Target, the mobile element protein from Desulfitobacteriaceae (possibly a single domain of it): MKNIPLNEKLEKEKEKLNELANEAWRKGIPLTQDEKFMTQNQKVDVLVAEIQRRNTYKPTTVVP

Starting binder, a nanobody (VHH): QGQLVESGGGLVQPGGSLRLSCADAGSDSRPIIMGWYRQAPGKERELVARIIFDTVEFYADFVKGRFTISRDNAKSTLYLQMNSLKPEDTAMYYCAKYAQNADGTEESYWGQGTRVTVSA

Folding the sequences together gives this model.
């Protein structure tokens, strides 16, 4: 996966999160009690934070 | 209780823009998921976009970058910015919320919808 752009990886993981939400709903399981859904959400959150960090550290100007 | 009130629908020409709003009246809880769905005449209701835990945005494939979902937590209001509208976007648009109650149970809430018509 080294050559997959970070944005493409994020989109795939978001799709999986959406599927896990739908699966939990079909089973009647509260989302906050579904380990698969909550674990996947954490994985997506890490990717979102990484993308936001890269957008914040643009090479133009840094203000403390 | 969770009352959702949509607004911002209307008649627009192809290529135009609309901004839909969904006010979450009568509830202070933050949702686990909020989203927009649409239903055209004679078709099944379909997902347009969701926000999960106020950070993760998901869009249906047909959106193709034309719509943007966002939420203003201070106003408890969900938005859908719709650009480059096409006649096939004509539908009733519904806001939905999935939230955790104080007792730990989780419930879904739906608005009554706002109509969007895209025609020449």
């Amino acid at each position: 996966m080294k050559n997959i752009p970070l944005n493409e990886k994020l989109e795939k993981e978001k799709e999986k999160l959406n599927e896990l939400a739908n699966e939990a709903w079909r089973k009647g399981i509260p989302l906050t009690q579904d380990e698969k859904f909550m674990t996947q959400n954490q994985k997506v959150d890490v990717l979102v934070a990484e993308i936001q960090r890269r957008n914040t550290y643009k090479p133009t100007t840094v203000v403390p | 209780q969770g009352q959702l009130v949509e607004s911002g629908g209307g008649l627009v020409q192809p290529g135009g823009s609309l901004r839909l709003s969904c006010a979450d009246a009568g509830s202070d809880s933050r949702p686990i998921i909020m989203g927009w769905y649409r239903q055209a005449p004679g078709k099944e209701r379909e997902l347009v976009a969701r926000i999960i835990f106020d950070t993760v945005e998901f869009y249906a494939d047909f959106v193709k970058g034309r719509f943007t979902i966002s939420r203003d937590n201070a106003k408890s209001t969900l938005y859908l910015q719709m650009n480059s509208l096409k006649p096939e976007d004509t539908a009733m648009y519904y806001c939905a919320k999935y939230a955790q109650n104080a007792d730990g149970t989780e419930e879904s809430y739906w608005g009554q919808g706002t109509r969007v018509t895209v025609s020449a």

The site comprises a helical face of the target from K14 to W25, a loop from G28 to P30, and further helical residues including L31, T32, F37, N41, V44 and D45. Numbering runs sequentially along each chain and follows no antibody scheme. All structures and binding effects described here are computed rather than measured. Each trial is compared with the reference, the best design up to that point.

## Trial 1: T55K

Once T55K is in the sequence, predicted affinity is higher. In CDR2, both threonine and lysine only graze target D45, so direct contact explains little. Attraction between opposite charges is a plausible cause. K55 enters the reference.

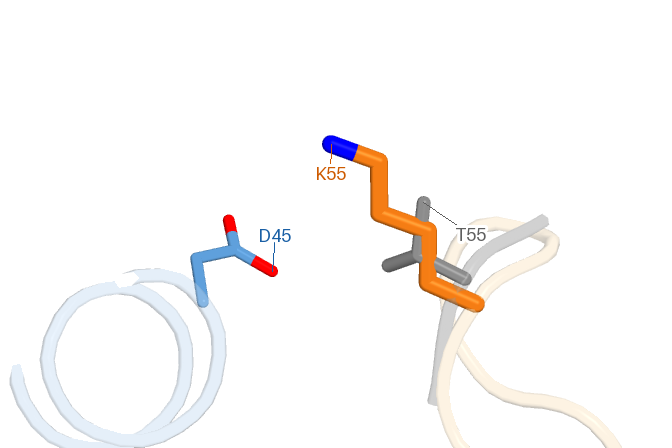
T55K beside target D45, with the old side chain gray, the new one orange and the target blue. In every panel, a dashed line is a polar contact in that particular model; the description keeps to bonds found in a majority of the models.

## Trial 2: I32E

I32E seems to hurt predicted binding severely. The CDR1 isoleucine rests against target L31 and T32, whereas the glutamate variant cannot be placed reliably on the target. Lost nonpolar contact may contribute in this sequence. The reference stands.

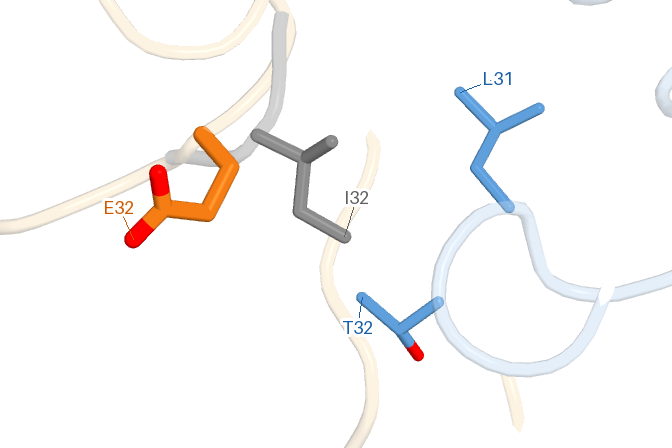
I32E with target L31 and T32.

## Trial 3: F58I

F58I reads as a probable gain in modelled affinity. The CDR2 phenylalanine lies against target E15 and N18; isoleucine keeps N18 and exchanges E15 for K14. The smaller, branched side chain may fit this stretch of helix better. I58 is carried forward.

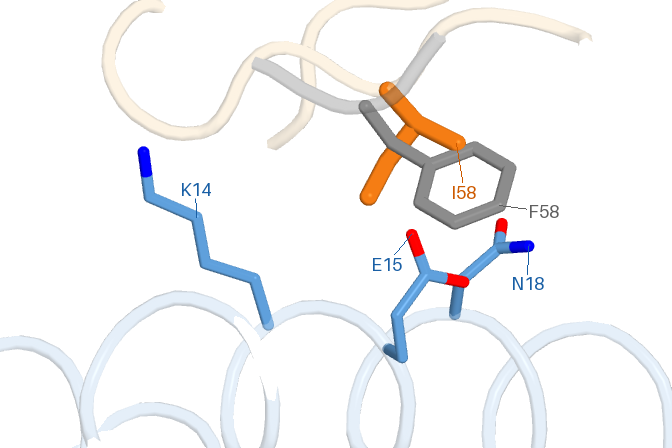
F58I with target K14, E15 and N18.

## Trial 4: F53M

The computed effect of F53M on binding is roughly neutral. At this CDR2 position, methionine retains target F37 and N41 but gives up M38. Elsewhere, binder I32 gains target L31 and binder I52 gains N18, while binder I58 loses K14. These shifts may offset one another, and the reference keeps F53.

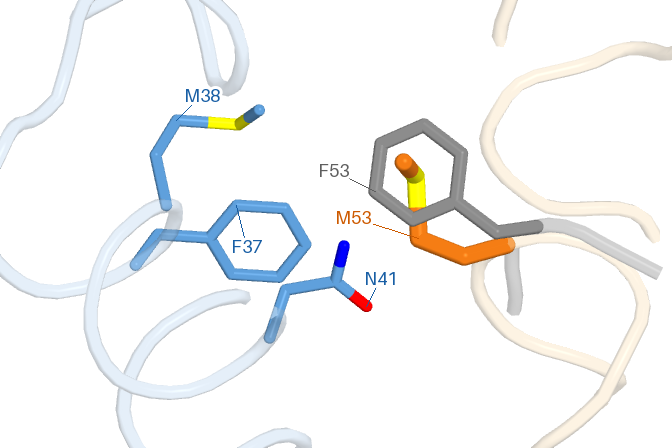
F53M with target F37, M38 and N41.

## Trial 5: I32E

With I32E added to the reference that now carries I58, predicted affinity is again much lower. Binder I32 touches target T32 before the edit, and no dependable bound model emerges after it. The edit is dropped.

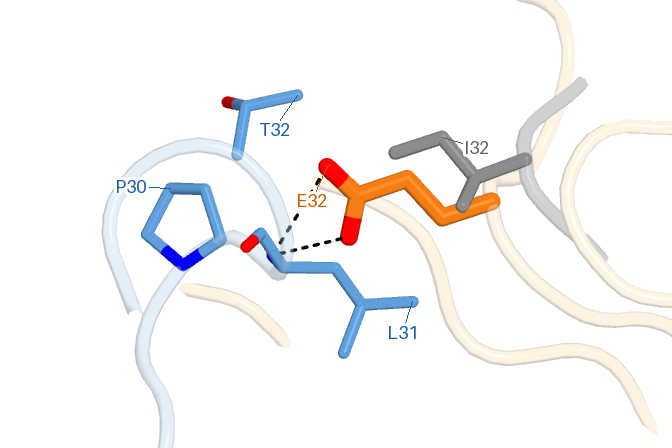
I32E with target P30, L31 and T32.

## Trial 6: E106D

E106D appears to weaken modelled binding sharply. The CDR3 glutamate lies against target P30 and T32, and hydrogen-bonds to the backbone of L31 and T32 and to the T32 side chain. Aspartate keeps only the P30 contact. It has the same charge but is one carbon shorter, which suggests that reach matters here. E106 stays.

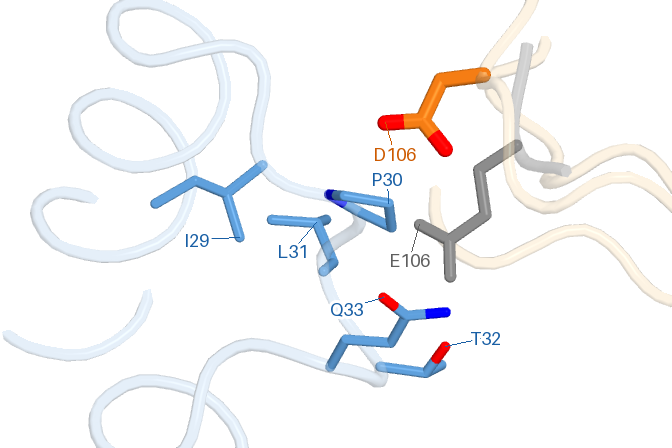
E106D with target residues I29 through Q33.

## Trial 7: E106A

The prediction for E106A points to a large loss in affinity. Alanine cannot supply the glutamate's hydrogen bonds to target L31 and T32, and the binder's placement becomes uncertain. This supports an anchoring role for the carboxylate, which the reference retains.

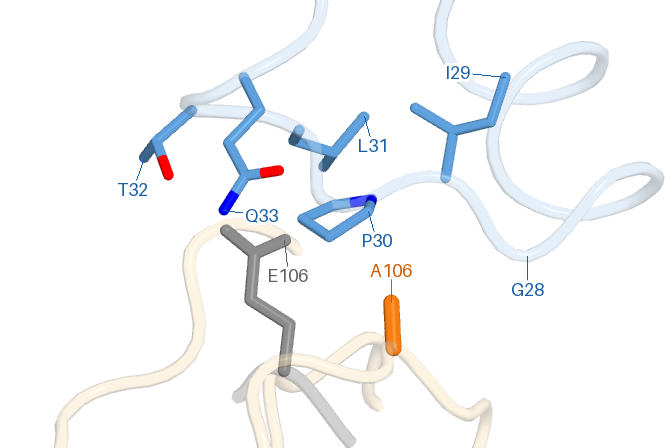
E106A with target residues G28 through Q33.

## Trial 8: V56L

The predicted effect of V56L on binding is strongly detrimental. The CDR2 valine touches target K14 and L17. Leucine keeps both and adds V44, while binder I32 gains target L31. These contacts do not account for the loss, and V56 remains.

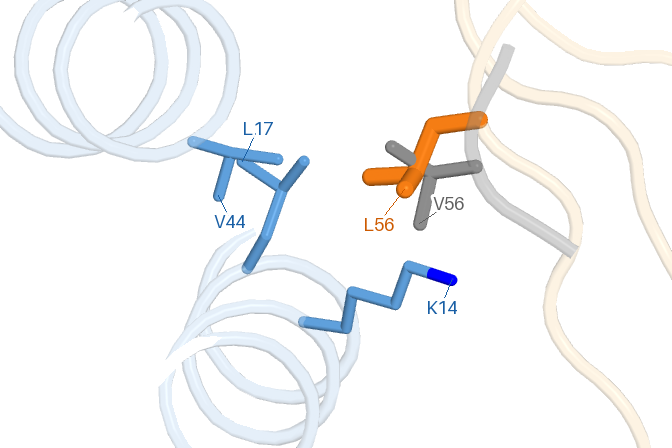
V56L with target K14, L17 and V44.

## Trial 9: I52M+F53L+G104K

Once I52M+F53L+G104K is in place, expected affinity is far lower. In CDR2, position 52 keeps target L17 but trades F37 for N18, and position 53 keeps F37 and N41 but loses M38. In CDR3, glycine 104 only brushes target Q33, and lysine is similarly peripheral to P30 and Q33. Poorer hydrophobic packing is a possible cause, but no single edit can be blamed. None is kept.

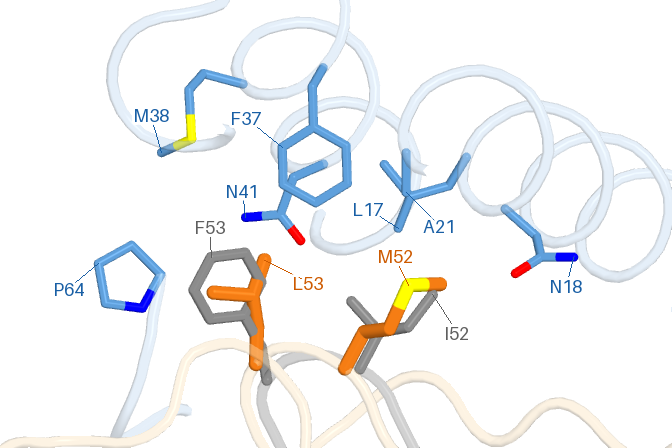
I52M and F53L with target residues including L17, N18, F37, M38 and N41.

## Trial 10: Y98S

Y98S seems to cost much of the predicted binding. The CDR3 tyrosine sits against target W25 and L31 and hydrogen-bonds to the L31 backbone, whereas serine scarcely reaches L31. Binder E106 also shifts its packing from target T32 to L31. Serine's hydroxyl probably cannot replace the surface and reach of the aromatic ring. The reference keeps Y98.

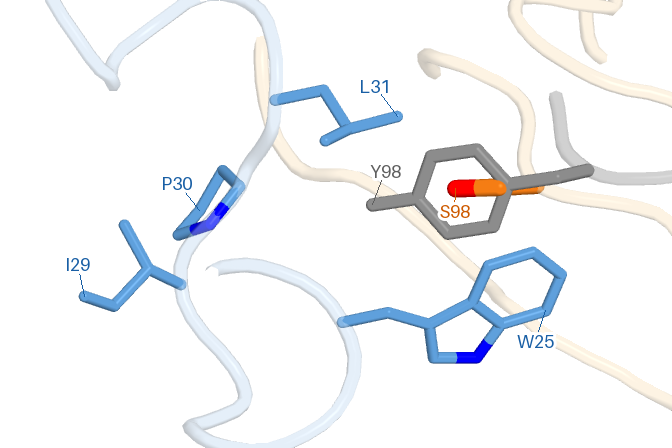
Y98S with target W25, I29, P30 and L31.

## Trial 11: I52Y

I52Y reads as a probable loss in computed affinity. Tyrosine preserves the isoleucine's contacts with target L17 and F37, and both touches and hydrogen-bonds to N18. Nearby, binder V56 moves from target L17 to V44, and binder E57 gains a backbone hydrogen bond with target K14. The larger ring may displace CDR2 enough to outweigh the added contacts. I52 stays.

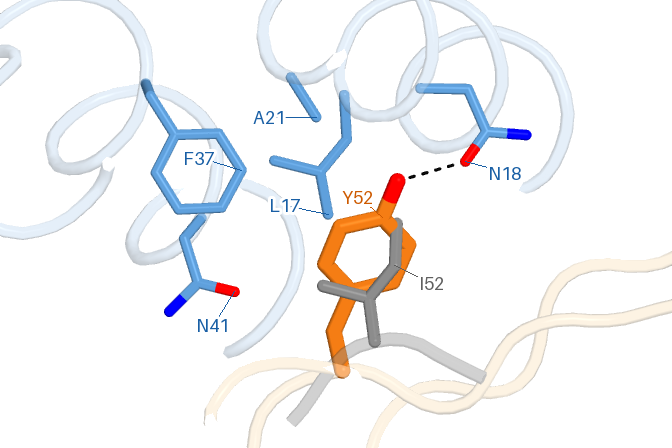
I52Y with target L17, N18, A21, F37 and N41.

## Trial 12: K55Q+G104E+E106H

The modelled effect of K55Q+G104E+E106H on binding is highly unfavorable. In the reference, binder K55 now forms a salt bridge with target D45, binder G104 skims Q33, and binder E106 hydrogen-bonds to L31 and T32. The variant has no well-defined bound arrangement. Earlier trials suggest that replacing E106 could suffice, although the three effects are not separated. All three edits are discarded.

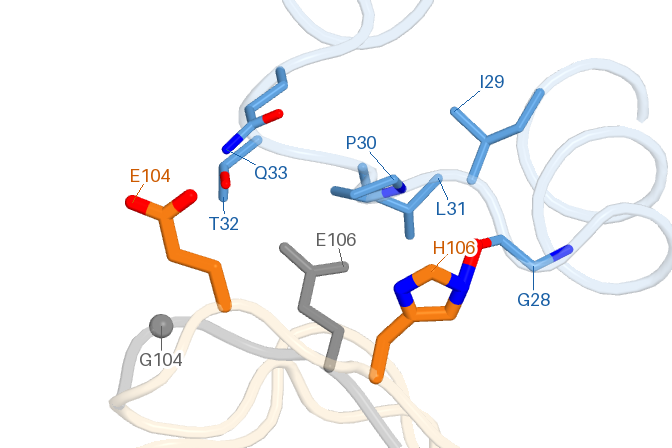
G104E and E106H with target residues G28 through Q33.

## Trial 13: I33M+R50Q+I52D

With I33M+R50Q+I52D in the sequence, predicted affinity falls steeply. Beforehand, I33 in CDR1 contacts target W25 and L31. In CDR2, R50 touches W25 and hydrogen-bonds to target N18 and N22, while I52 meets L17 and F37. Afterwards, the complex cannot be modelled with confidence. A charge among nonpolar residues and the loss of arginine's reach are both plausible causes. The reference is unchanged.

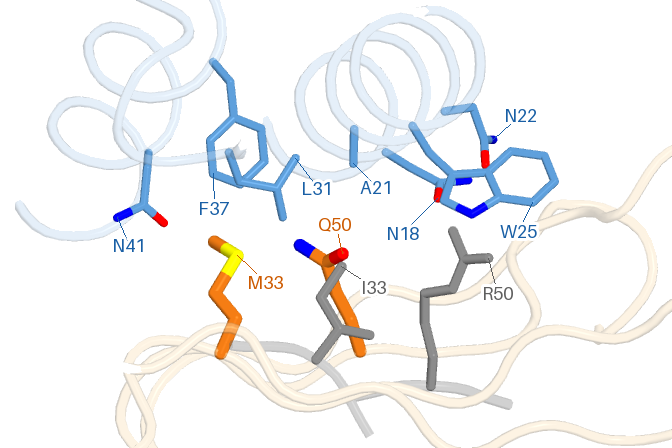
I33M and R50Q with target residues including N18, N22, W25 and L31.

## Trial 14: P31V+I32E+F53M

P31V+I32E+F53M seems to help predicted binding. Neither residue at CDR1 position 31 contacts the target steadily. Where binder I32 touches only target T32, E32 lies against P30 and L31 and hydrogen-bonds to the backbone of L31 and T32. Binder E106 gives up its bonds to that same backbone. Binder position 53 keeps target F37 and exchanges M38 and N41 for L31.

Elsewhere, binder Y98 gains contact with target G28 and a hydrogen bond to the backbone of target A24. Binder E57 gains a backbone hydrogen bond with K14, and binder R50 leaves W25.

Alone, I32E is strongly unfavorable and F53M about neutral, so the edits appear to depend on one another. Removing the rigid proline may let CDR1 bring E32 to the target backbone, but no variant isolates P31V. All three edits enter the reference.

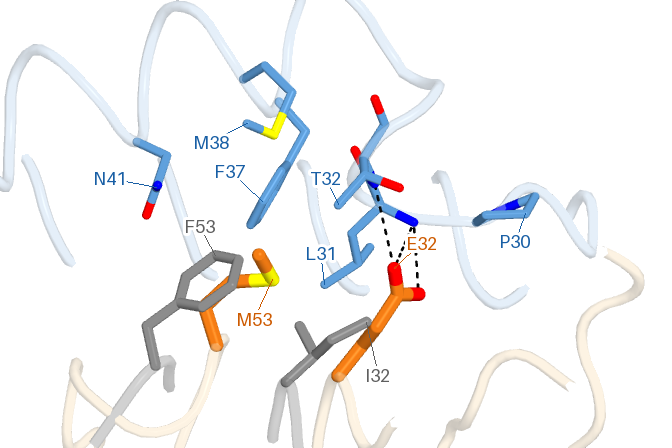
I32E and F53M with target P30, L31, T32, F37, M38 and N41.

## Trial 15: E32R

E32R registers as a large loss in predicted affinity. Arginine only grazes target L31 and T32, without the glutamate's packing or hydrogen bonds. Binder M53 also loses L31, and binder Y98 loses target A24 and G28. The backbone NH groups probably need a hydrogen-bond acceptor, which the arginine side chain lacks. E32 is retained.

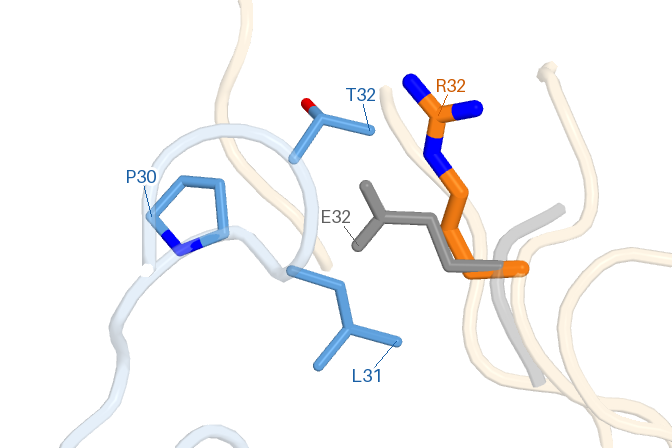
E32R with target P30, L31 and T32.

## Trial 16: I52V

The expected effect of I52V on binding is severely detrimental. Binder I52 rests against target F37, and the valine variant has no reliable placement. Since both smaller and larger replacements fare worse, the position probably demands a close match in shape. I52 is kept.

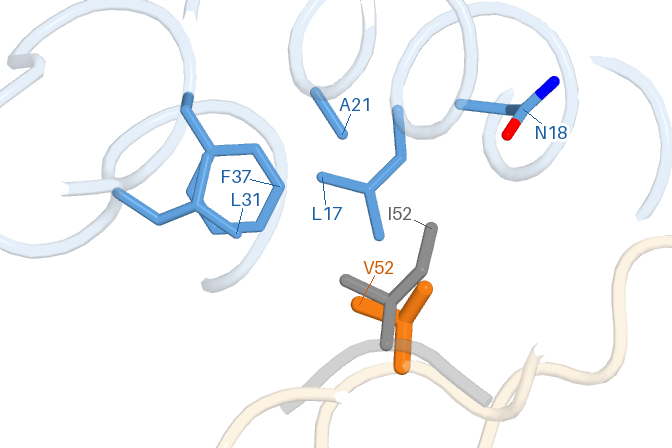
I52V with target L17, N18, A21, L31 and F37.

## Best design and target preferences

The best design is that of trial 14. It carries P31V+I32E+F53M+T55K+F58I, has a confidently modelled interface, and is predicted to bind far better than the start.

Final sequence: QGQLVESGGGLVQPGGSLRLSCADAGSDSRVEIMGWYRQAPGKERELVARIIMDKVEIYADFVKGRFTISRDNAKSTLYLQMNSLKPEDTAMYYCAKYAQNADGTEESYWGQGTRVTVSA

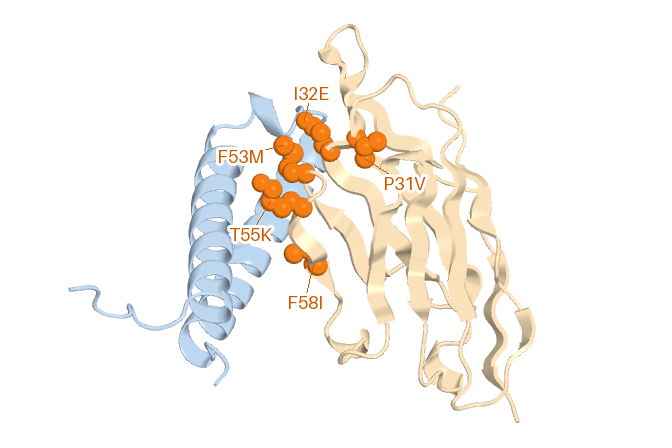
The final complex, with the target pale blue, the binder pale orange and side chains that differ from the start as orange spheres.

The predictions favor a binder glutamate that reaches the backbone of target L31 and T32. E106 fills this role first, and E32 takes it over when accompanied by V31 and M53. Around target W25 and L31, they favor an aromatic Y98, with the nonpolar I33 alongside. In CDR2, the preferred set is isoleucine at 52 and methionine at 53 against target F37, compact branched residues at 56 and 58 along K14, L17 and N18, and lysine at 55 opposite D45. Binder R50 supplies hydrogen bonds to N18 and N22, though it is never varied alone.

The predictions disfavor arginine at 32, glutamate there without its companion edits, serine at 98, and shortening E106 while it holds the target backbone. They also argue against resizing I52 or enlarging V56, even where the larger side chain adds contacts.